Nanobody substitutions against a Streptomyces phosphopantetheine-binding protein

The starting design was a 114-residue nanobody, modelled with all three CDR loops against a mostly helical face of a Streptomyces phosphopantetheine-binding protein, or possibly one domain of it. Structures and outcomes were computed, not measured: each effect rests on a prediction model's score for the interface.

Target sequence: MTGGTPDIGRMWDGRFEEVLRRHLPAGDSVELRADHELSKLGLDSLEIIRLLLDMEESYAIAFPDERLTGETFQTVASLWAALCEVVAEQTVDG

Starting design: QVQLVESGGGLVQAGGSLRLSCAASGSTSRILYMGWYRQAPGKQRELVAAIIGTDMIEYADSVKGRFTLSRDNAKNTVYLQMNSLKPEDTAVYYCNVVVRNEYWGQGTQVTVSS

Computed backbone of the complex, before any changes:
């Protein structure tokens, strides 16, 4: 267990969780797990795109079209992983 | 600004086919979502089919196996091939596109006679 964050599947930061929860019908009342399918959390495809736009604004990034796939939007973890990769690709110290 | 032009609706006998087109023009450099919704009189607008990104396609259960959604990226046009049409498919069909803002077409009527 991590010393500061006691749970399983909580691998994402607070900004990600805040943005994601704004798009969930259950809002703050659902316990998010890494393996939760986004569709089972109540997000239809149009709302997933609205969530994507909020993520892009919050992280100052733009998802490449190649990442806008069913794999990316399958679960909470897959969305977070794709977001981290895009952030790393578009945030260069140099 | 994005402008949508829907076409391809009309009257067809049950069992027949129609192909709907929705052409997007204007500020279309980044289209994230293109799809079709439909609304029958007295009913709520419902999803028919949509393309998200490059390869994610969603269909309503009531149309799976009968309708096929496709896109021509060079023309920013989405097509809905509707086969094996039933009277319950009668509705106004609306194109929906998301770039940064959400856009809807004016609709095209599809009527299926028994």
């Amino acid at each position: 267990m991590t010393g500061g964050t006691p749970d399983i599947g909580r691998m994402w930061d607070g900004r990600f969780e805040e943005v994601l929860r704004r798009h969930l019908p259950a809002g703050d009342s659902v316990e998010l797990r890494a393996d939760h399918e986004l569709s089972k959390l109540g997000l239809d495809s149009l709302e997933i795109i609205r969530l994507l736009l909020d993520m892009e604004e919050s992280y100052a990034i733009a998802f490449p079209d190649e990442r806008l796939t069913g794999e990316t939007f399958q679960t909470v973890a897959s969305l977070w992983a794709a977001l981290c990769e895009v952030v790393a690709e578009q945030t260069v110290d140099g | 600004q994005v402008q949508l032009v829907e076409s391809g609706g009309g009257l067809v006998q049950a069992g027949g086919s129609l192909r709907l087109s929705c052409a997007a023009s204007g500020s279309t450099s980044r289209i994230l979502y293109m799809g079709w919704y439909r609304q029958a009189p007295g009913k709520q607008r419902e999803l028919v089919a949509a393309i998200i990104g490059t390869d994610m396609i969603e269909y309503a259960d009531s149309v799976k196996g009968r309708f096929t959604l496709s896109r021509d990226n060079a023309k920013n046009t989405v097509y809905l091939q509707m086969n094996s049409l039933k009277p319950e498919d009668t509705a106004v069909y609306y194109c929906n596109v998301v770039v940064r803002n959400e856009y809807w077409g004016q609709g095209t009527q599809v009527t299926v006679s028994s």

Numbering is sequential along each chain and follows no antibody scheme. Binder L32 and Y33 in CDR1, I52 in CDR2 and V98 in CDR3 surrounded target I49, and together also covered target S45, L46, L52 and L53. Binder M56 lay against target T69 and G70. Binder R30 and E102 formed salt bridges with target E56 and R50 respectively, and binder E58 hydrogen-bonded to target S45.

Trial 1 made the substitutions Y33->Q/D55->Y/E102->D. Binder Y33 had covered target S45, L46 and I49, E102 had met target L46 and R50, and D55 in CDR2 had no consistent partner. Predicted binding was weaker, so the start remained the working design. The model could not place the variant reliably. Losing the ring or shortening the acid may have been responsible.

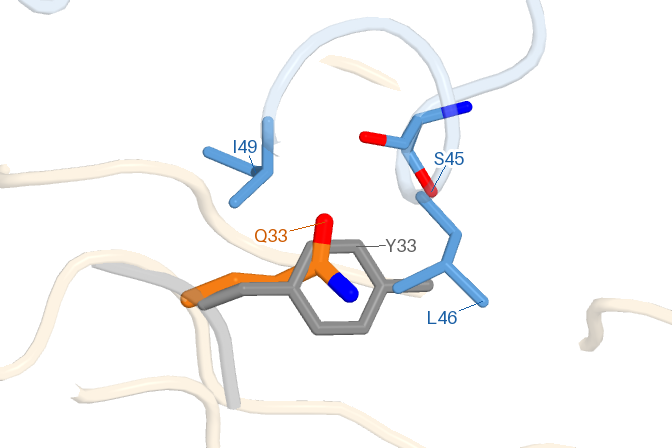
Y33->Q beside target S45, L46 and I49, with the old side chain gray, the new one orange and target residues blue. Dashes in these pictures mark polar contacts in a single prediction; the description keeps to bonds found in a majority of the models.

Trial 2 was L32->Q/G53->E. Binder L32 had rested on target I49, L52 and L53, while G53 in CDR2 grazed target L68. The pair was predicted to impair binding and was dropped. No dependable pose emerged, perhaps because both substitutions brought polar groups to hydrophobic surface.

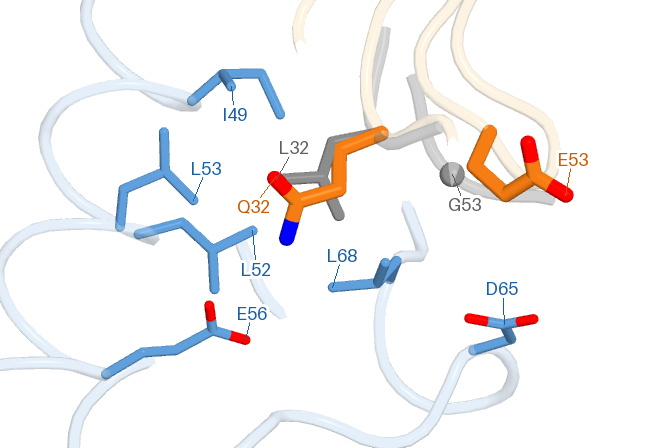
L32->Q/G53->E with target I49, L52, L53, E56, D65 and L68.

Trial 3 was G53->L/V99->W. Binder G53 had only brushed target L68, as had V99 in CDR3 target L53. Predicted binding was much stronger, and this became the working design. The new leucine nestled among target I49, L68, T69 and F73, while the tryptophan stayed peripheral. Binder T54 and D55 gained hydrogen bonds to the target backbone at L68 and G70, although binder R30, L32 and V98 each gave up some contact. Filling the space beside the glycine was the likely benefit, but the leucine was not tested alone.

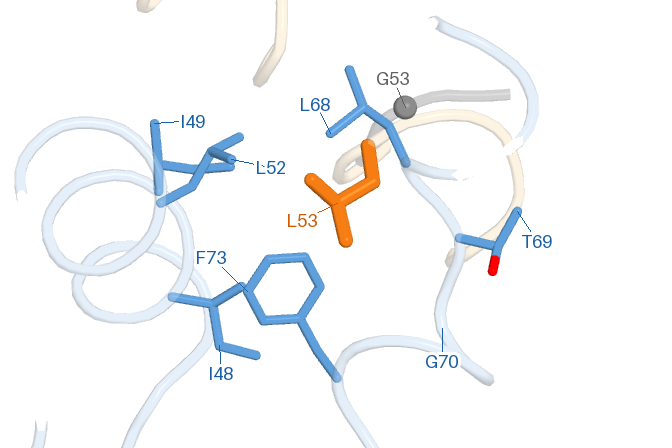
G53->L with target I48, I49, L52, L68, T69, G70 and F73.

Trial 4 was D55->Y/V98->P. Binder D55 had touched target T69 and bonded to the backbone of G70, and binder V98 had sat against target L46. The change was expected to hurt badly and was discarded. The binder's placement became uncertain. Proline may have distorted the base of CDR3, and the aspartate's hydrogen bond may also have been missed.

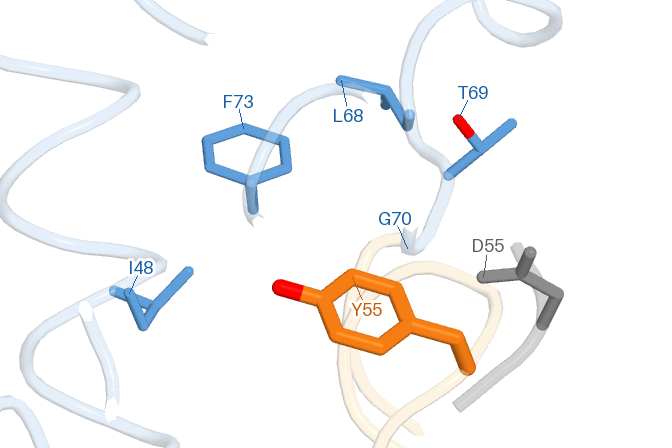
D55->Y with target I48, L68, T69, G70 and F73.

Trial 5 combined I52->P/D55->A/V98->F/W99->V. Binder I52 had contacted target S45 and I49, D55 target T69 and G70, V98 target L46, and W99, faintly, target L53. The variant was far inferior by the score and was set aside. Without a trustworthy pose the cause was unclear, though proline in CDR2 and crowding by phenylalanine were plausible.

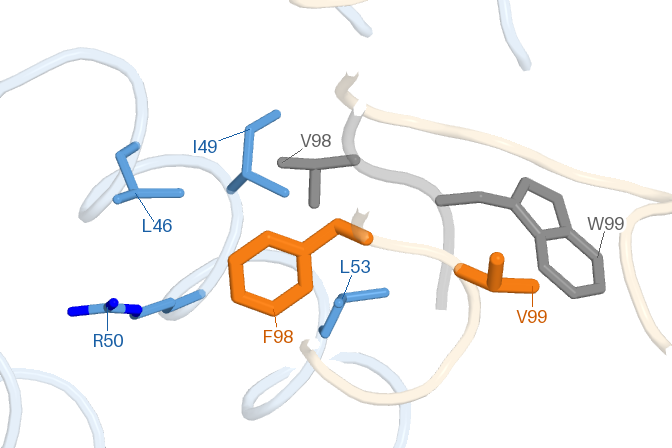
V98->F/W99->V with target L46, I49, R50 and L53.

Trial 6 combined T28->V/Y33->H/I52->W/T54->R. Binder T28 in CDR1 had no lasting contact. Y33 and I52 had shared target S45 and I49, with Y33 also on target L46, and T54 had packed against target L68 and bonded to its backbone. The set was predicted to improve binding and was carried forward. Histidine kept the tyrosine's contacts and added a hydrogen bond to target S45, tryptophan extended to target I48, and arginine bonded to the backbone of target D65. Binder L32 and V98 recovered their earlier packing, while D55 lost its contacts. A better fit around target S45 may have helped, but no single substitution could be credited.

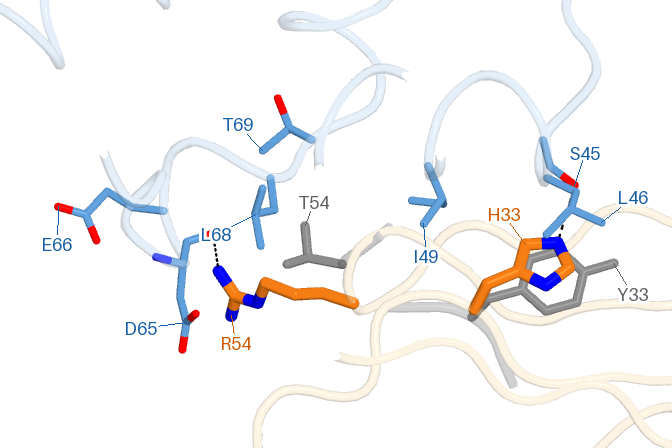
Y33->H/T54->R with target S45, L46, I49, D65, E66, L68 and T69.

Trial 7 was H33->Y/W52->I/R54->V/W99->V. Binder H33 and W52 had together covered target S45, L46, I48 and I49, R54 had bonded to target D65, and W99 had skimmed target L53. Predicted binding was much weaker, and the working design stood. Valine at 54 engaged target L68 and binder D55 regained its contacts, but position 33's bond to target S45, the packing on target I48 and the salt bridge to target R50 disappeared. Those losses probably outweighed the gains.

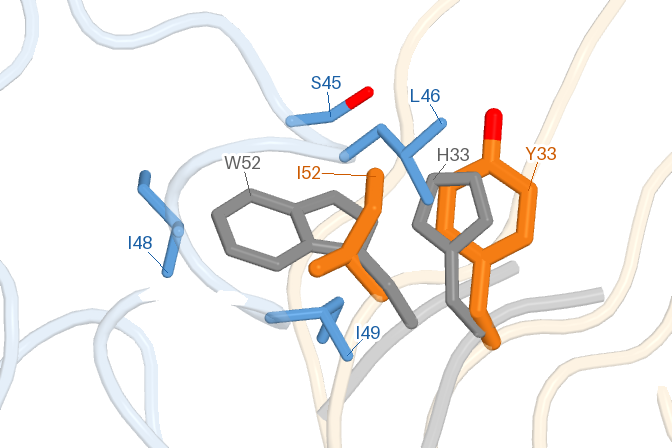
H33->Y/W52->I with target S45, L46, I48 and I49.

Trial 8 made the single substitution L32->W, where leucine had lain on target I49, L52 and L53. It was predicted to diminish binding and was not kept. Tryptophan retained those partners and reached target E56 and L68, and binder Y37 met target L46. The wider contact did not explain the result; the ring may have been too bulky to sit comfortably.

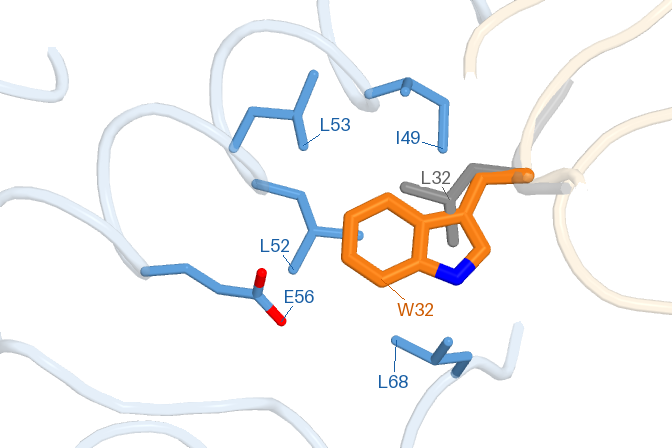
L32->W with target I49, L52, L53, E56 and L68.

Trial 9 was R30->W/L32->K/W52->D. Binder R30 had held target E56 and the backbone of F63, while binder L32 and W52 had flanked target I49. The set was predicted to impair binding severely and was rejected. The model found no convincing arrangement. Removing a salt bridge while placing charges against hydrophobic surface was a likely cause, since burying an unpaired charge is costly.

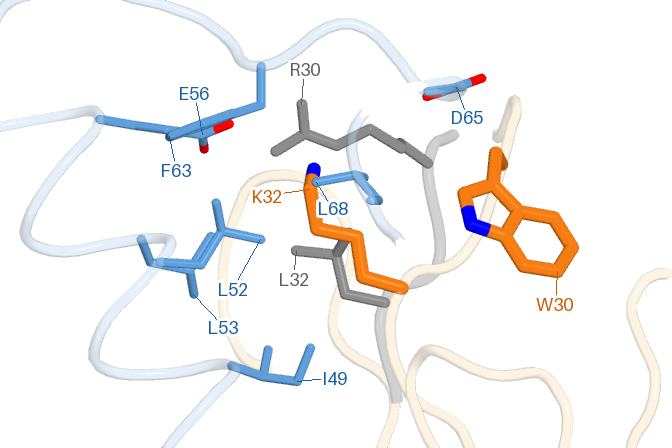
R30->W/L32->K with target I49, L52, L53, E56, F63, D65 and L68.

Trial 10 was M56->T/E58->Y, both in CDR2. The methionine had leaned on target G70, and the glutamate had hydrogen-bonded to target S45. Predicted binding was far weaker, so neither was retained. Threonine scarcely reached target G70 and tyrosine found no stable partner, although binder E102 picked up target L46. Either lost interaction could have mattered.

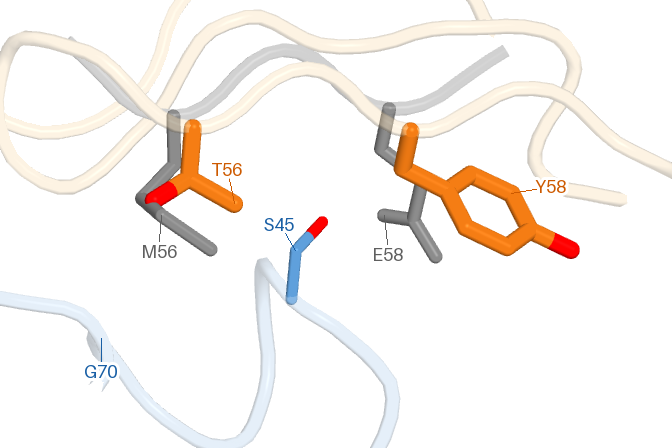
M56->T/E58->Y with target S45 and G70.

Trial 11 tested L32->M at the leucine facing target I49, L52 and L53. It was inferior by the score, and leucine stayed. Methionine touched the same residues, so the contacts offered no explanation. Taken with the tryptophan result, this suggested a preference for leucine's compact, branched shape.

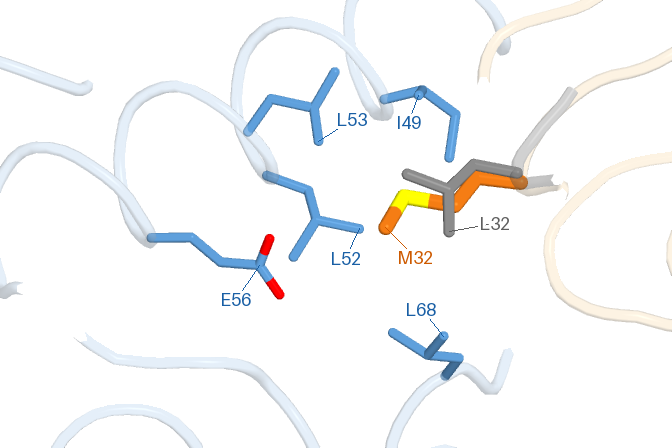
L32->M with target I49, L52, L53, E56 and L68.

Trial 12 was R30->Y/N96->Y. Binder R30 had paired with target E56 and bonded to the backbone of F63, and N96 in CDR3 had lightly touched target L46. The pair was predicted to diminish binding sharply and was dropped. The tyrosines at 30 and 96 lay against target D65 and L46 respectively, and binder R54 gained a backbone bond to target L68. These gains probably could not replace the arginine's charge pairing.

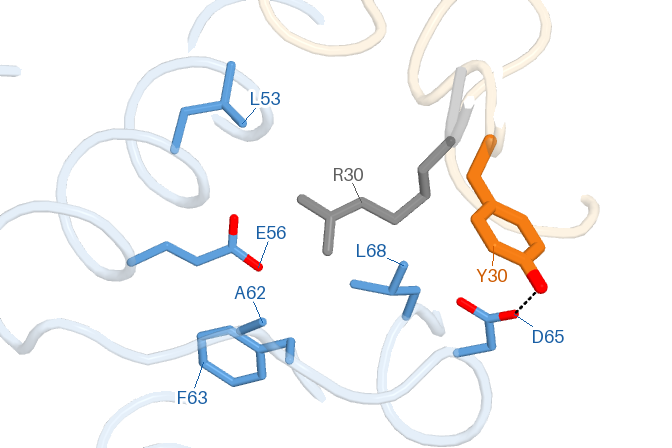
R30->Y with target L53, E56, A62, F63, D65 and L68.

Trial 13 tested W99->T, at a position with only glancing contact to target L53. It was predicted to boost binding and entered the working design. Threonine was just as marginal at the interface, so contacts did not account for the gain. It may have suited the conformation of CDR3 better.

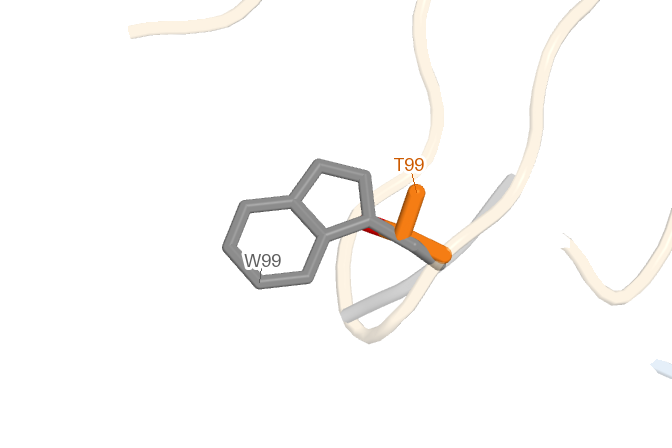
W99->T, with no target residue near enough to draw.

Trial 14 tested A50->Y at the start of CDR2, where alanine had just reached target S45. It was expected to hurt, and alanine was retained. Tyrosine packed against that serine and hydrogen-bonded to it, and binder R54 and D55 gained contacts. However, binder E58 lost target S45, V98 lost target I49, and R30 lost a salt bridge it had by then formed with target D65. The ring may have displaced existing interactions to make its own.

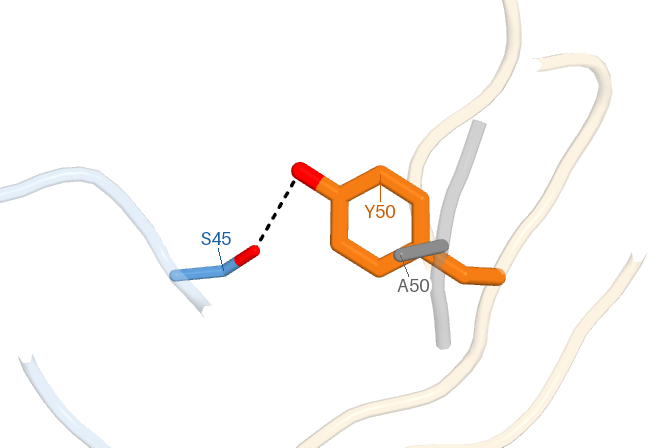
A50->Y with target S45.

Trial 15 was S29->F/M34->S/N96->D. Binder S29 and M34 in CDR1 had no persistent target contact, and N96 had grazed target L46. Predicted binding was stronger, and all three were adopted. None of the new residues gained contact. Binder R54 settled against target E66 and L68, with a backbone bond to the latter, while the links from binder R30 to target D65, W52 to target I49 and E58 to target S45 faded. The contacts gave no clear reason, though an indirect shift of the loops was possible.

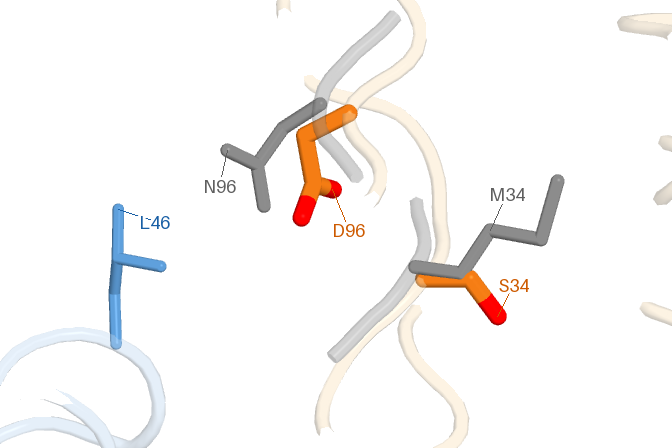
M34->S/N96->D with target L46.

Trial 16 was R30->Q/R54->T/D55->S/E58->Y. Binder R30 had paired with target E56, R54 had engaged target E66 and L68, D55 was again on target T69 and G70, and E58 had brushed target S45. The variant was far inferior by the score and was not adopted. Glutamine hydrogen-bonded to target D65 and threonine to the backbone of target L68, but serine and tyrosine found no regular partners, and binder V98 left target I49. Losing the salt bridge and the aspartate's contacts plausibly contributed.

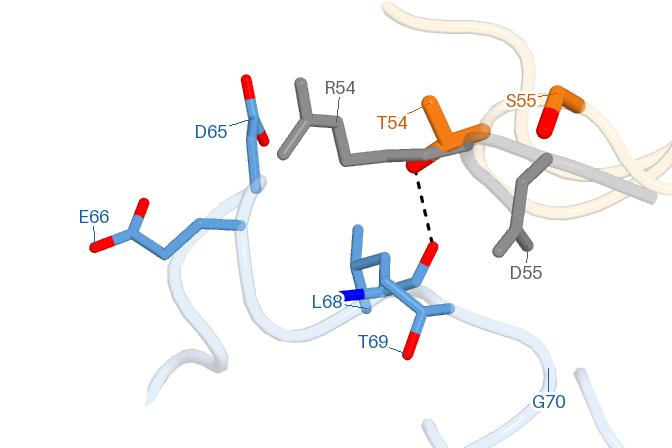
R54->T/D55->S with target D65, E66, L68, T69 and G70.

The best design came from trial 15 and carried T28->V/S29->F/Y33->H/M34->S/I52->W/G53->L/T54->R/N96->D/V99->T. Its interface was confidently modelled, and its predicted binding was much stronger than that of the start.

Final design: QVQLVESGGGLVQAGGSLRLSCAASGSVFRILHSGWYRQAPGKQRELVAAIWLRDMIEYADSVKGRFTLSRDNAKNTVYLQMNSLKPEDTAVYYCDVVTRNEYWGQGTQVTVSS

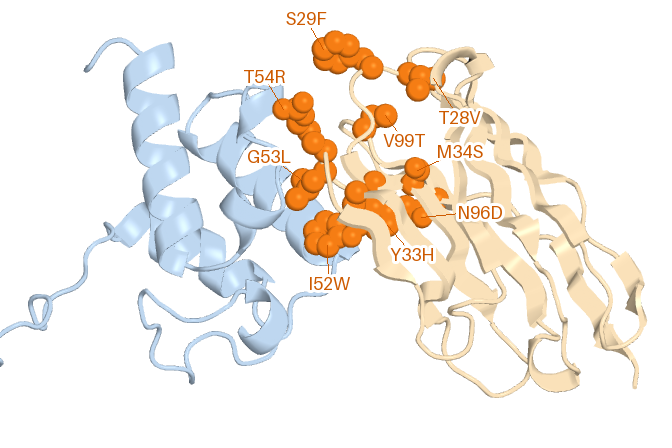
The final complex, with the target pale blue, the binder pale orange and side chains that differ from the start as orange spheres.

Overall, the predictions favored well-fitted hydrophobic cover around target I49. That meant leucine at binder 32, facing target I49, L52 and L53, and leucine at binder 53, reaching target L68, T69 and F73, supported by binder V98 on target I49 and framework W104 on target L46. Near target S45 and I48 they favored a hydrogen-bonding histidine at binder 33 with a large aromatic at 52, although these, like the leucine at 53, were judged only in combination.

Around that core, the favored design kept salt bridges from binder R30 to target E56 and from binder E102 to target R50, with binder R54, D55 and M56 lying along target E66 to G70. At binder 99, threonine was preferred to tryptophan. The predictions argued against tryptophan or methionine at binder 32 and tyrosine at 50, even where these added contacts. They also disfavored combinations that put polar or charged residues at binder 32, removed R30, replaced M56 and E58 together, or introduced proline at 52 or 98.